# Paired replacements in a nanobody against a HEAT repeat protein

The starting design is a 121-residue nanobody that lies against helices of a HEAT repeat domain-containing protein from Prevotellaceae. All structures and binding effects here are computed rather than measured, and may be mistaken.

Target sequence: MSTNIKKKRLLDIAILCEQDGDTCQAASLYGDILMAESPTTIKQILNSPNDNTILNQAYQGLLRMAASKDECTWEMASQILGDLRAMFG

Starting nanobody: EVQLVESGGGLVQAGGSLRLSCAASGRTVSDLSVGWFRQAPGKERTFVARIFRIGGYTYYADSVKGRFTISRDNAKNTVYLQMNSLKPEDTAIYYCAATLPRRGKPGKQYWGQGTQVTVSS

In silico complex, binder last:
């Protein structure tokens, strides 16, 4: 899933899942968008978190999911955020 | 404390297969989310695959989808990475990492020592 069209579709689905209360699935989908990216790209997102790009929206979604009351949701988000950090060393 | 030991690395020709093992101690592997990362000389560490604690969901980097399979064997307290159709660009040190999730924070990670995989043309 390397095209911006595929990422946009995933982002739209993740946002709908979040709105519908299916937040664990939303966290997983936000993660799918980000985990396909190179470490250089992820570092750029973390340094410029306010840009309104597909990747930044996925990252902000993941941050929202990490604060969820739902155990599946915050566990999923916490694990994905840990993976993103680990790619920097 | 969680301790992880990787094994199964080696030299293999392109097109070949290897199975990596990540044996966990200190906790049962069913309580952990476990992933594989890899680092080639002079390159950044990159994500390869993860199997999550909840639901057994799996996750793969695009570069390995369809070729690599992550699995968990709770009886042996071990996570496996089956690597098929290996390419020279898969050459790297492969690290196993376990994650304990933390509410509102990036999860705490524990790392193995790494195992070398070398794929010759």
């Amino acid at each position: 899933m390397s095209t911006n069209i595929k990422k946009k579709r995933l982002l739209d689905i993740a946002i709908l899942c979040e709105q519908d209360g299916d937040t664990c699935q939303a966290a997983s989908l936000y993660g799918d968008i980000l985990m396909a990216e190179s470490p250089t790209t992820i570092k750029q997102i973390l340094n410029s978190p306010n840009d309104n790009t597909i990747l930044n929206q996925a990252y902000q979604g993941l941050l929202r999911m990490a604060a969820s009351k739902d155990e599946c949701t915050w566990e999923m988000a916490s694990q994905i955020l840990g993976d993103l950090r680990a790619m920097f060393g | 404390e969680v301790q992880l030991v990787e094994s199964g690395g080696g030299l293999v020709q392109a097109g070949g297969s290897l199975r990596l093992s990540c044996a966990a101690s200190g906790r049962t592997v069913s309580d952990l989310s476990v992933g594989w990362f890899r680092q080639a000389p002079g390159k950044e560490r990159t994500f390869v695959a993860r199997i999550f604690r909840i639901g057994g969901y799996t996750y793969y980097a695009d570069s390995v989808k369809g070729r690599f399979t992550i699995s968990r064997d709770n009886a042996k307290n071990t996570v496996y990475l089956q690597m098929n159709s290996l390419k020279p660009e898969d050459t790297a040190i492969y690290y196993c990492a376990a994650t304990l999730p933390r509410r509102g924070k990036p999860g705490k990670q524990y790392w193995g020592q790494g195992t070398q995989v070398t794929v010759s043309s």

Numbering is sequential along each chain rather than by an antibody scheme. In CDR2, R50 forms a salt bridge with target D83, R53 pairs with target E71 and E75, and F52 rests against target M76, Q79 and I80. CDR1 residue S33 hydrogen-bonds to target Q79, and the CDR3 backbone to target A66 and S78. Framework residues F37 and F47 together cover target M35, D83, A86 and M87.

Each variant makes replacements in the baseline, the best nanobody so far, and is compared with it.

## 1. Y59H and P106V

Y59H with P106V leaves predicted binding about the same. H59 loses the tyrosine's hydrogen bonds to target G31 and D32 but still touches both and bonds to target S28. V106, nonpolar like proline, keeps contact with target L81 and R85. Binder Q109 loses its bond to target D83. Neither replacement is kept.

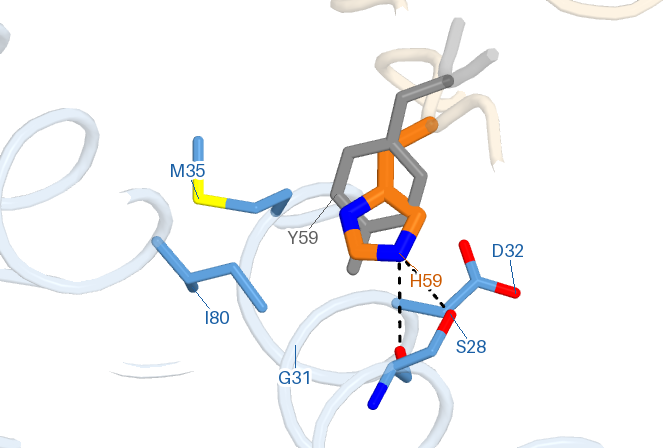
Y59H beside target S28, G31, D32, M35 and I80, with the old side chain gray, the new one orange and target residues blue. Here and below, any dashes link polar atoms that lie close in one sampled model; the text follows the consensus of the predictions, so the two can differ.

## 2. S33A and P101A

The calculation is indifferent to S33A with P101A, so the baseline stands. The alanines still touch target Q79 and E75, respectively. The serine's hydrogen bond to Q79 disappears, suggesting that its hydroxyl is dispensable.

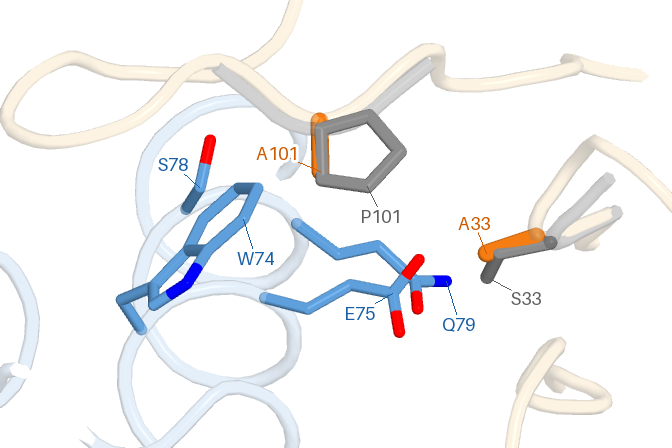
P101A and S33A with target W74, E75, S78 and Q79.

## 3. T99P and P106A

The T99P and P106A variant is predicted to bind worse. In the baseline, T99 meets target Q79, and P106 meets target L81 and R85. The variant cannot be placed reliably, so its contacts are unknown; a new proline may strain the CDR3 backbone.

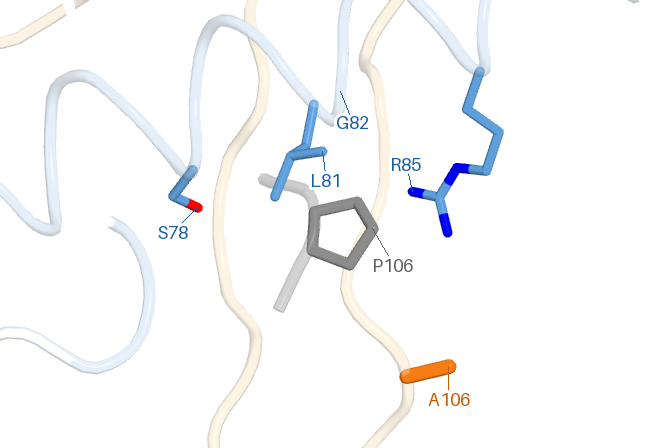
P106A overlaid on the baseline pose, near target S78, L81, G82 and R85.

## 4. F52A and K105N

F52A and K105N make little predicted difference and are not retained. Where phenylalanine covers target M76, Q79 and I80, alanine only grazes Q79, implying that the ring adds little. N105 preserves a hydrogen bond to target S78 through its backbone, which needs no lysine side chain.

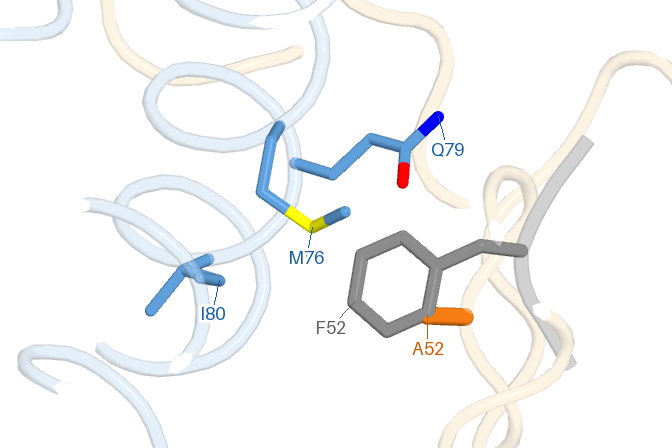
F52A with target M76, Q79 and I80.

## 5. S33T and R103H

S33T with R103H is disfavored by the calculation. Baseline S33 bonds to target Q79, while R103 bonds to the backbone of target S68 and leans on target W74. The new arrangement is uncertain. Threonine's extra methyl might crowd Q79, but either replacement could be responsible.

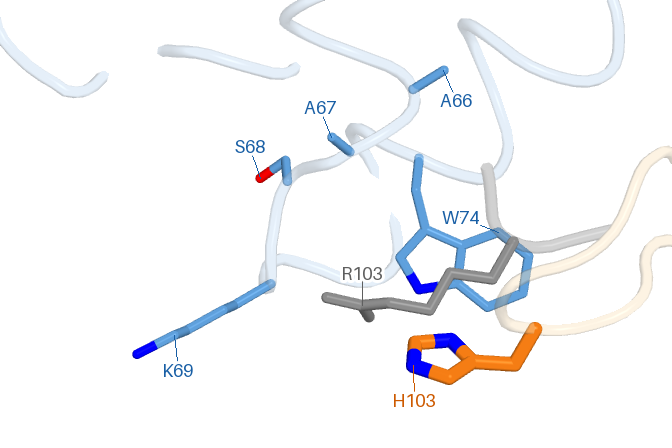
R103H overlaid on the baseline pose, near target S68, K69 and W74.

## 6. R53H and I54F

Predicted binding holds level with R53H and I54F, and the baseline stays. H53 trades salt bridges with target E71 and E75 for hydrogen bonds to target E75 and Q79, which may compensate. F54 touches target C72 and E75, as isoleucine does.

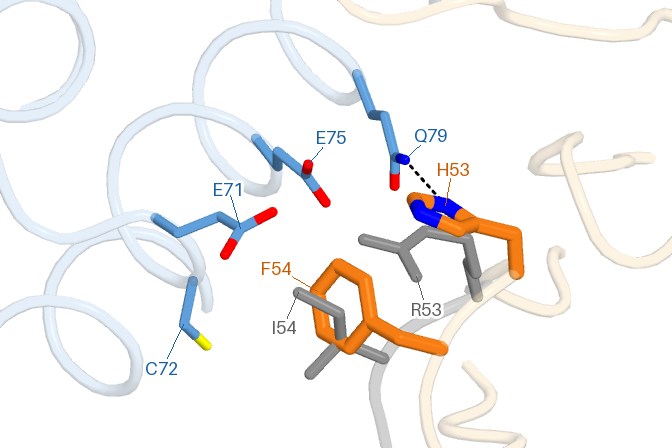
I54F and R53H with target E71, C72, E75 and Q79.

## 7. R50Y and P101R

R50Y and P101R are predicted to destabilize the complex severely. Tyrosine cannot reproduce the salt bridge to target D83, and arginine is much longer than the proline beside target E75. With no dependable model of the complex, lost charge pairing and crowding remain possibilities.

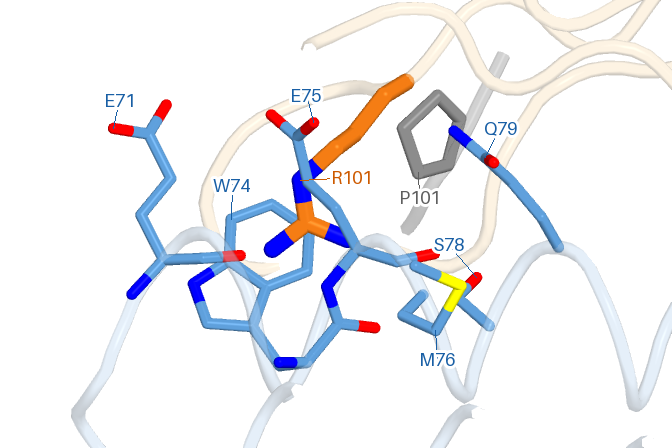
P101R overlaid on the baseline pose, near target W74, E75, S78 and Q79.

## 8. Y57L and R102S

Y57L with R102S is neutral in the calculation and is not adopted. L57 loses the tyrosine's contact with target M76. S102 keeps the backbone bond to target S78 and removes a positive charge near target R85, so a small loss and relieved repulsion may cancel.

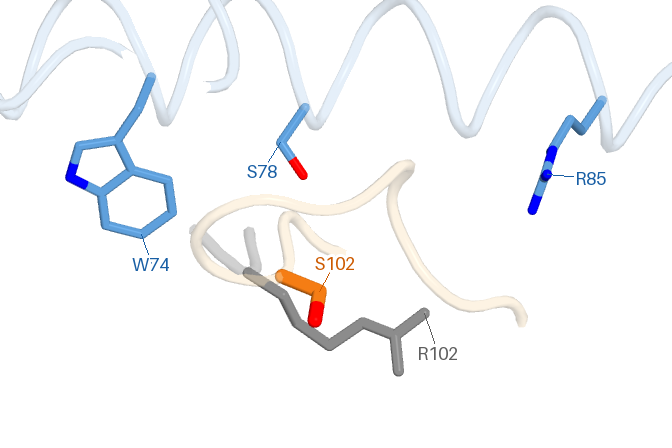
R102S with target W74, S78 and R85.

## 9. S33R and R103Y

With S33R and R103Y, the nanobody is predicted to bind far worse. The original residues contact target Q79, S68 and W74; where their replacements sit is unresolved. As in variant 5, crowding at binder position 33 is plausible but inseparable from the change at 103.

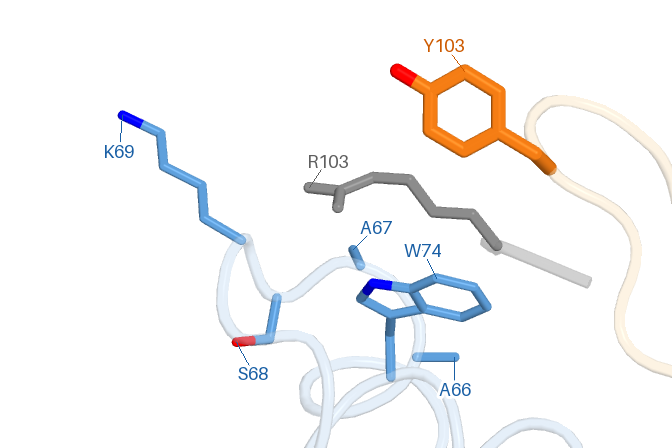
R103Y overlaid on the baseline pose, near target S68, K69 and W74.

## 10. R50L and G104P

The calculation strongly disfavors R50L with G104P. Leucine removes the charge that pairs with target D83, and proline restricts the backbone where glycine bonds to target A66. Either could matter, and no trustworthy geometry emerges to distinguish them.

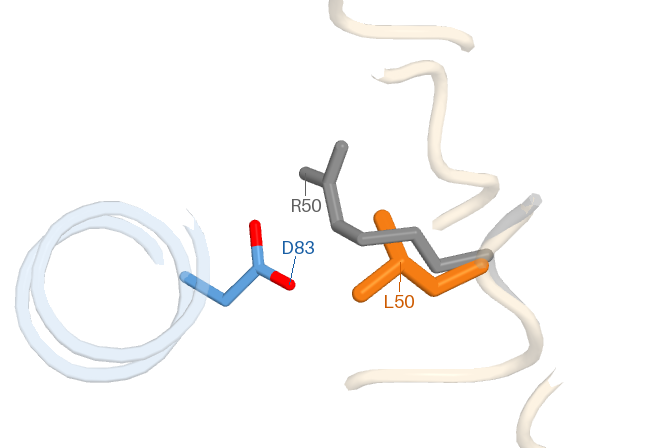
R50L overlaid on the baseline pose, beside target D83.

## 11. F52Y and P101Q

F52Y with P101Q is predicted to destabilize the complex. Tyrosine adds a hydroxyl to a ring beside nonpolar target M76 and I80, while glutamine replaces a compact residue against target E75. Both may fit poorly, although the variant's placement is too uncertain to tell.

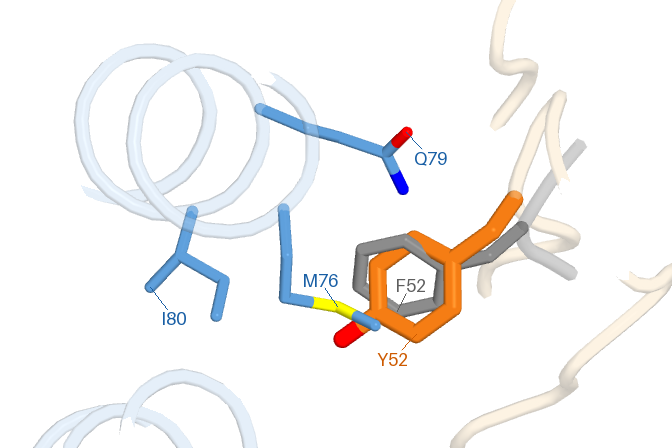
F52Y with target M76, Q79 and I80.

## 12. P101G and Q109D

Worse binding is predicted for P101G with Q109D. The new contacts cannot be assigned, but aspartate could repel target D83, to which the baseline glutamine hydrogen-bonds. Glycine may also loosen the loop where proline meets target E75.

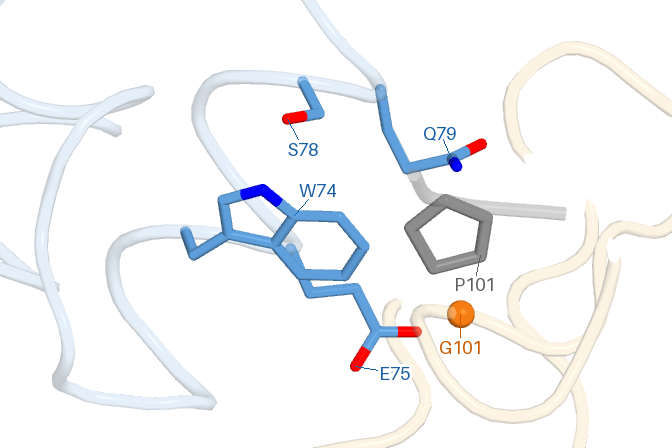
P101G with target W74, E75, S78 and Q79.

## 13. S33Y and Y59W

The pair S33Y and Y59W is disfavored by the calculation. Tryptophan lacks the hydroxyl of Y59, a residue that bonds to target S28, G31 and D32, and tyrosine adds bulk beside target Q79. Crowding again seems possible, though the binding geometry is unsettled.

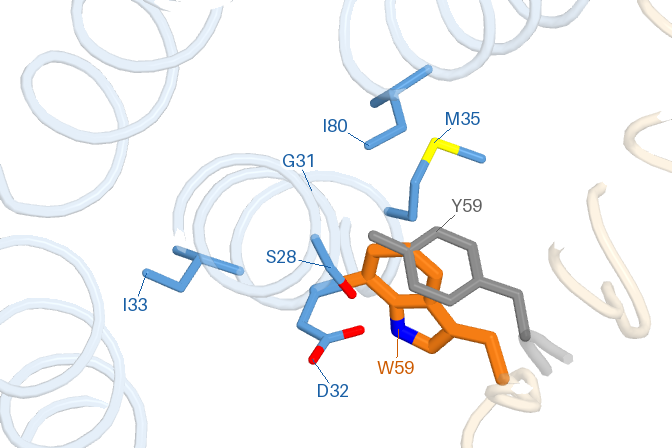
Y59W with target S28, G31, D32, M35 and I80.

## 14. R50Q and G107V

R50Q with G107V is predicted to bind worse. Glutamine cannot form the salt bridge to target D83, and valine may disturb the glycine's backbone bonds to target S78. No reliable structure confirms this, but all three variants lacking binder R50 lose ground.

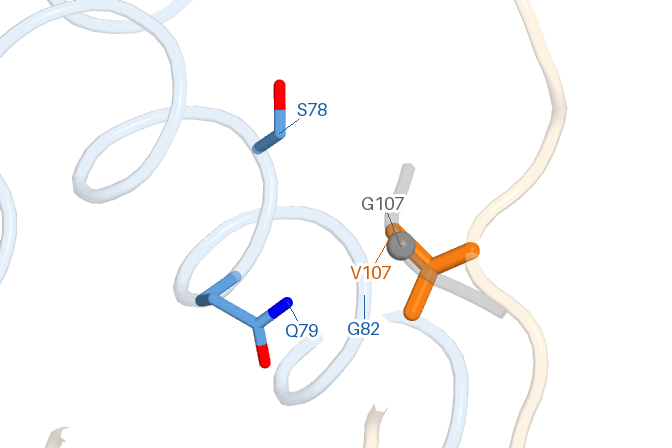
G107V with target S78, Q79 and G82.

## 15. S33G and F52L

S33G with F52L is favored by the calculation, and both enter the baseline. G33 gives up the hydrogen bond and only brushes target Q79. L52 lies against target E75 and M76 instead of M76, Q79 and I80. Binder Q109 gains contact with target A86, while binder F37, I54 and Y57 lose contacts.

These changes do not readily explain the gain. Smaller side chains may let the target helix settle more comfortably, consistent with the earlier tolerance of alanine at both positions.

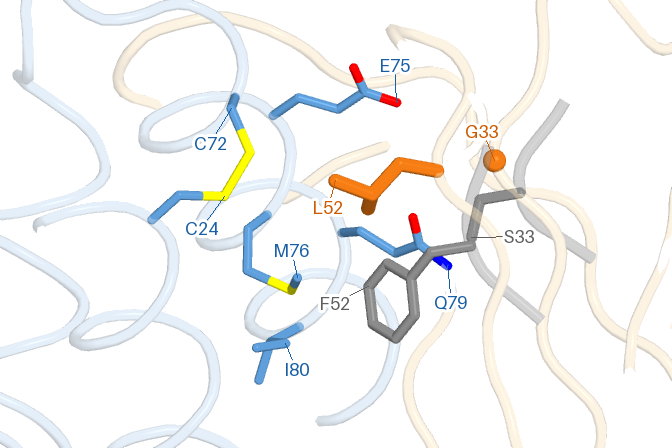
F52L and S33G with target E75, M76, Q79 and I80.

## 16. R103P and Q109Y

R103P and Q109Y are predicted to stabilize the complex greatly, and both are carried forward. Y109 keeps the glutamine's contacts with target G82, D83 and A86, adding hydrogen bonds to target Q79 and the backbone of G82 and D83. P103 stays against target W74 but releases target S68 and K69.

The nanobody shifts: its residues 102, 104 and 105 lose backbone bonds to target S78 or A66, while framework F37 and R45 engage target A86 and F47 reaches target D83. Tyrosine's ring and hydroxyl may anchor this arrangement, and proline may stiffen the loop, but their contributions are not separated.

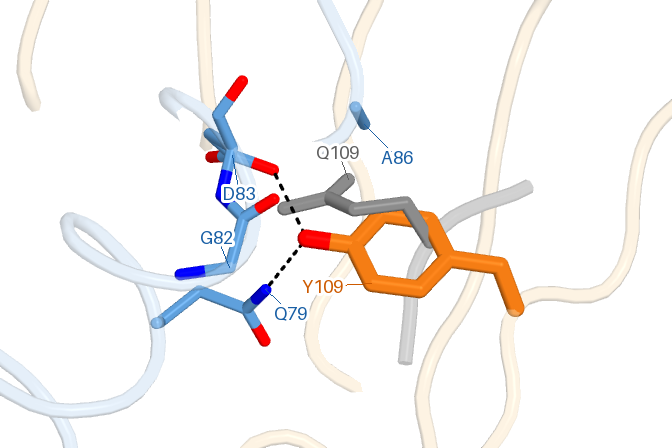
Q109Y with target Q79, G82, D83 and A86.

## 17. Y57F and G104K

Far worse binding is predicted for Y57F with G104K. F57 loses the tyrosine's contacts with target C72 and M76, and K104 finds no lasting partner where glycine skims target A66, W74 and S78. Binder F47, R53 and I54 also lose contacts, despite new hydrogen bonds elsewhere to target Q79. The loop may need glycine's small size or flexibility.

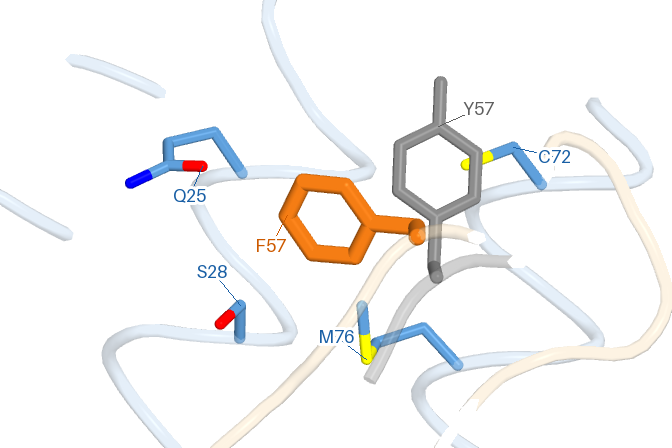
Y57F with target Q25, S28, C72 and M76.

## 18. Y57F and P106T

Y57F with P106T leaves predicted binding essentially unchanged, and the baseline stands. F57 retains target C72 but not M76, and T106 meets target G82 instead of S78 and Q79. Tolerance of Y57F here points to G104K as the likelier cause of the preceding loss.

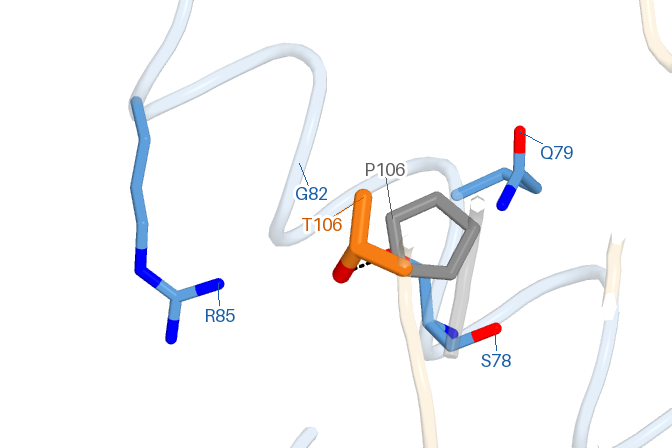
P106T with target S78, Q79, G82 and R85.

## The final design and what the predictions favor

The best design is variant 16, carrying S33G, F52L, R103P and Q109Y. It is predicted to bind far better than the start, and its interface is modelled with confidence.

Final nanobody: EVQLVESGGGLVQAGGSLRLSCAASGRTVSDLGVGWFRQAPGKERTFVARILRIGGYTYYADSVKGRFTISRDNAKNTVYLQMNSLKPEDTAIYYCAATLPRPGKPGKYYWGQGTQVTVSS

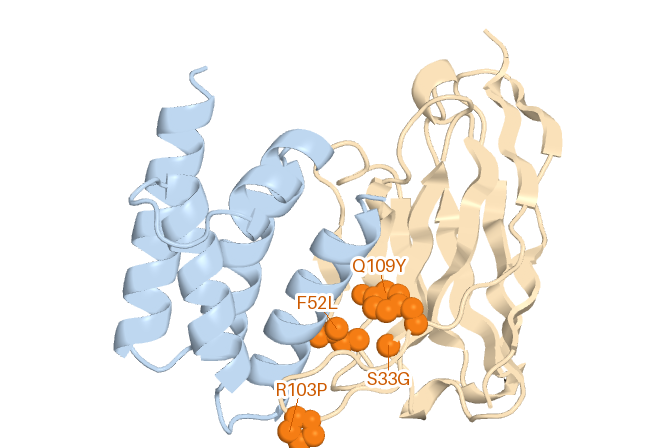
The final complex, with the target pale blue, the binder pale orange and side chains that differ from the start as orange spheres.

The predictions favor a binder that follows the target's helical surface from E71 to M87. Binder R50 supplies a positive charge for target D83, while binder Y59 and Y109 combine aromatic surface with hydrogen bonds around target Q79 and D83. Framework F37 and F47 cover nonpolar target M35, A86 and M87. Binder R53 pairs with target E71 and E75, although histidine is tolerated there.

Because all replacements come in pairs, preferences at single positions are inferences. On the binder, the calculation favors a very small residue at 33 together with leucine at 52, and proline at 103 together with tyrosine at 109. Proline or alanine suits 101, and positions 54, 57, 102 and 105 accept some change. The predictions argue against enlarging position 33, removing the charge at 50, placing an acid at 109, or replacing the glycines at 104 and 107.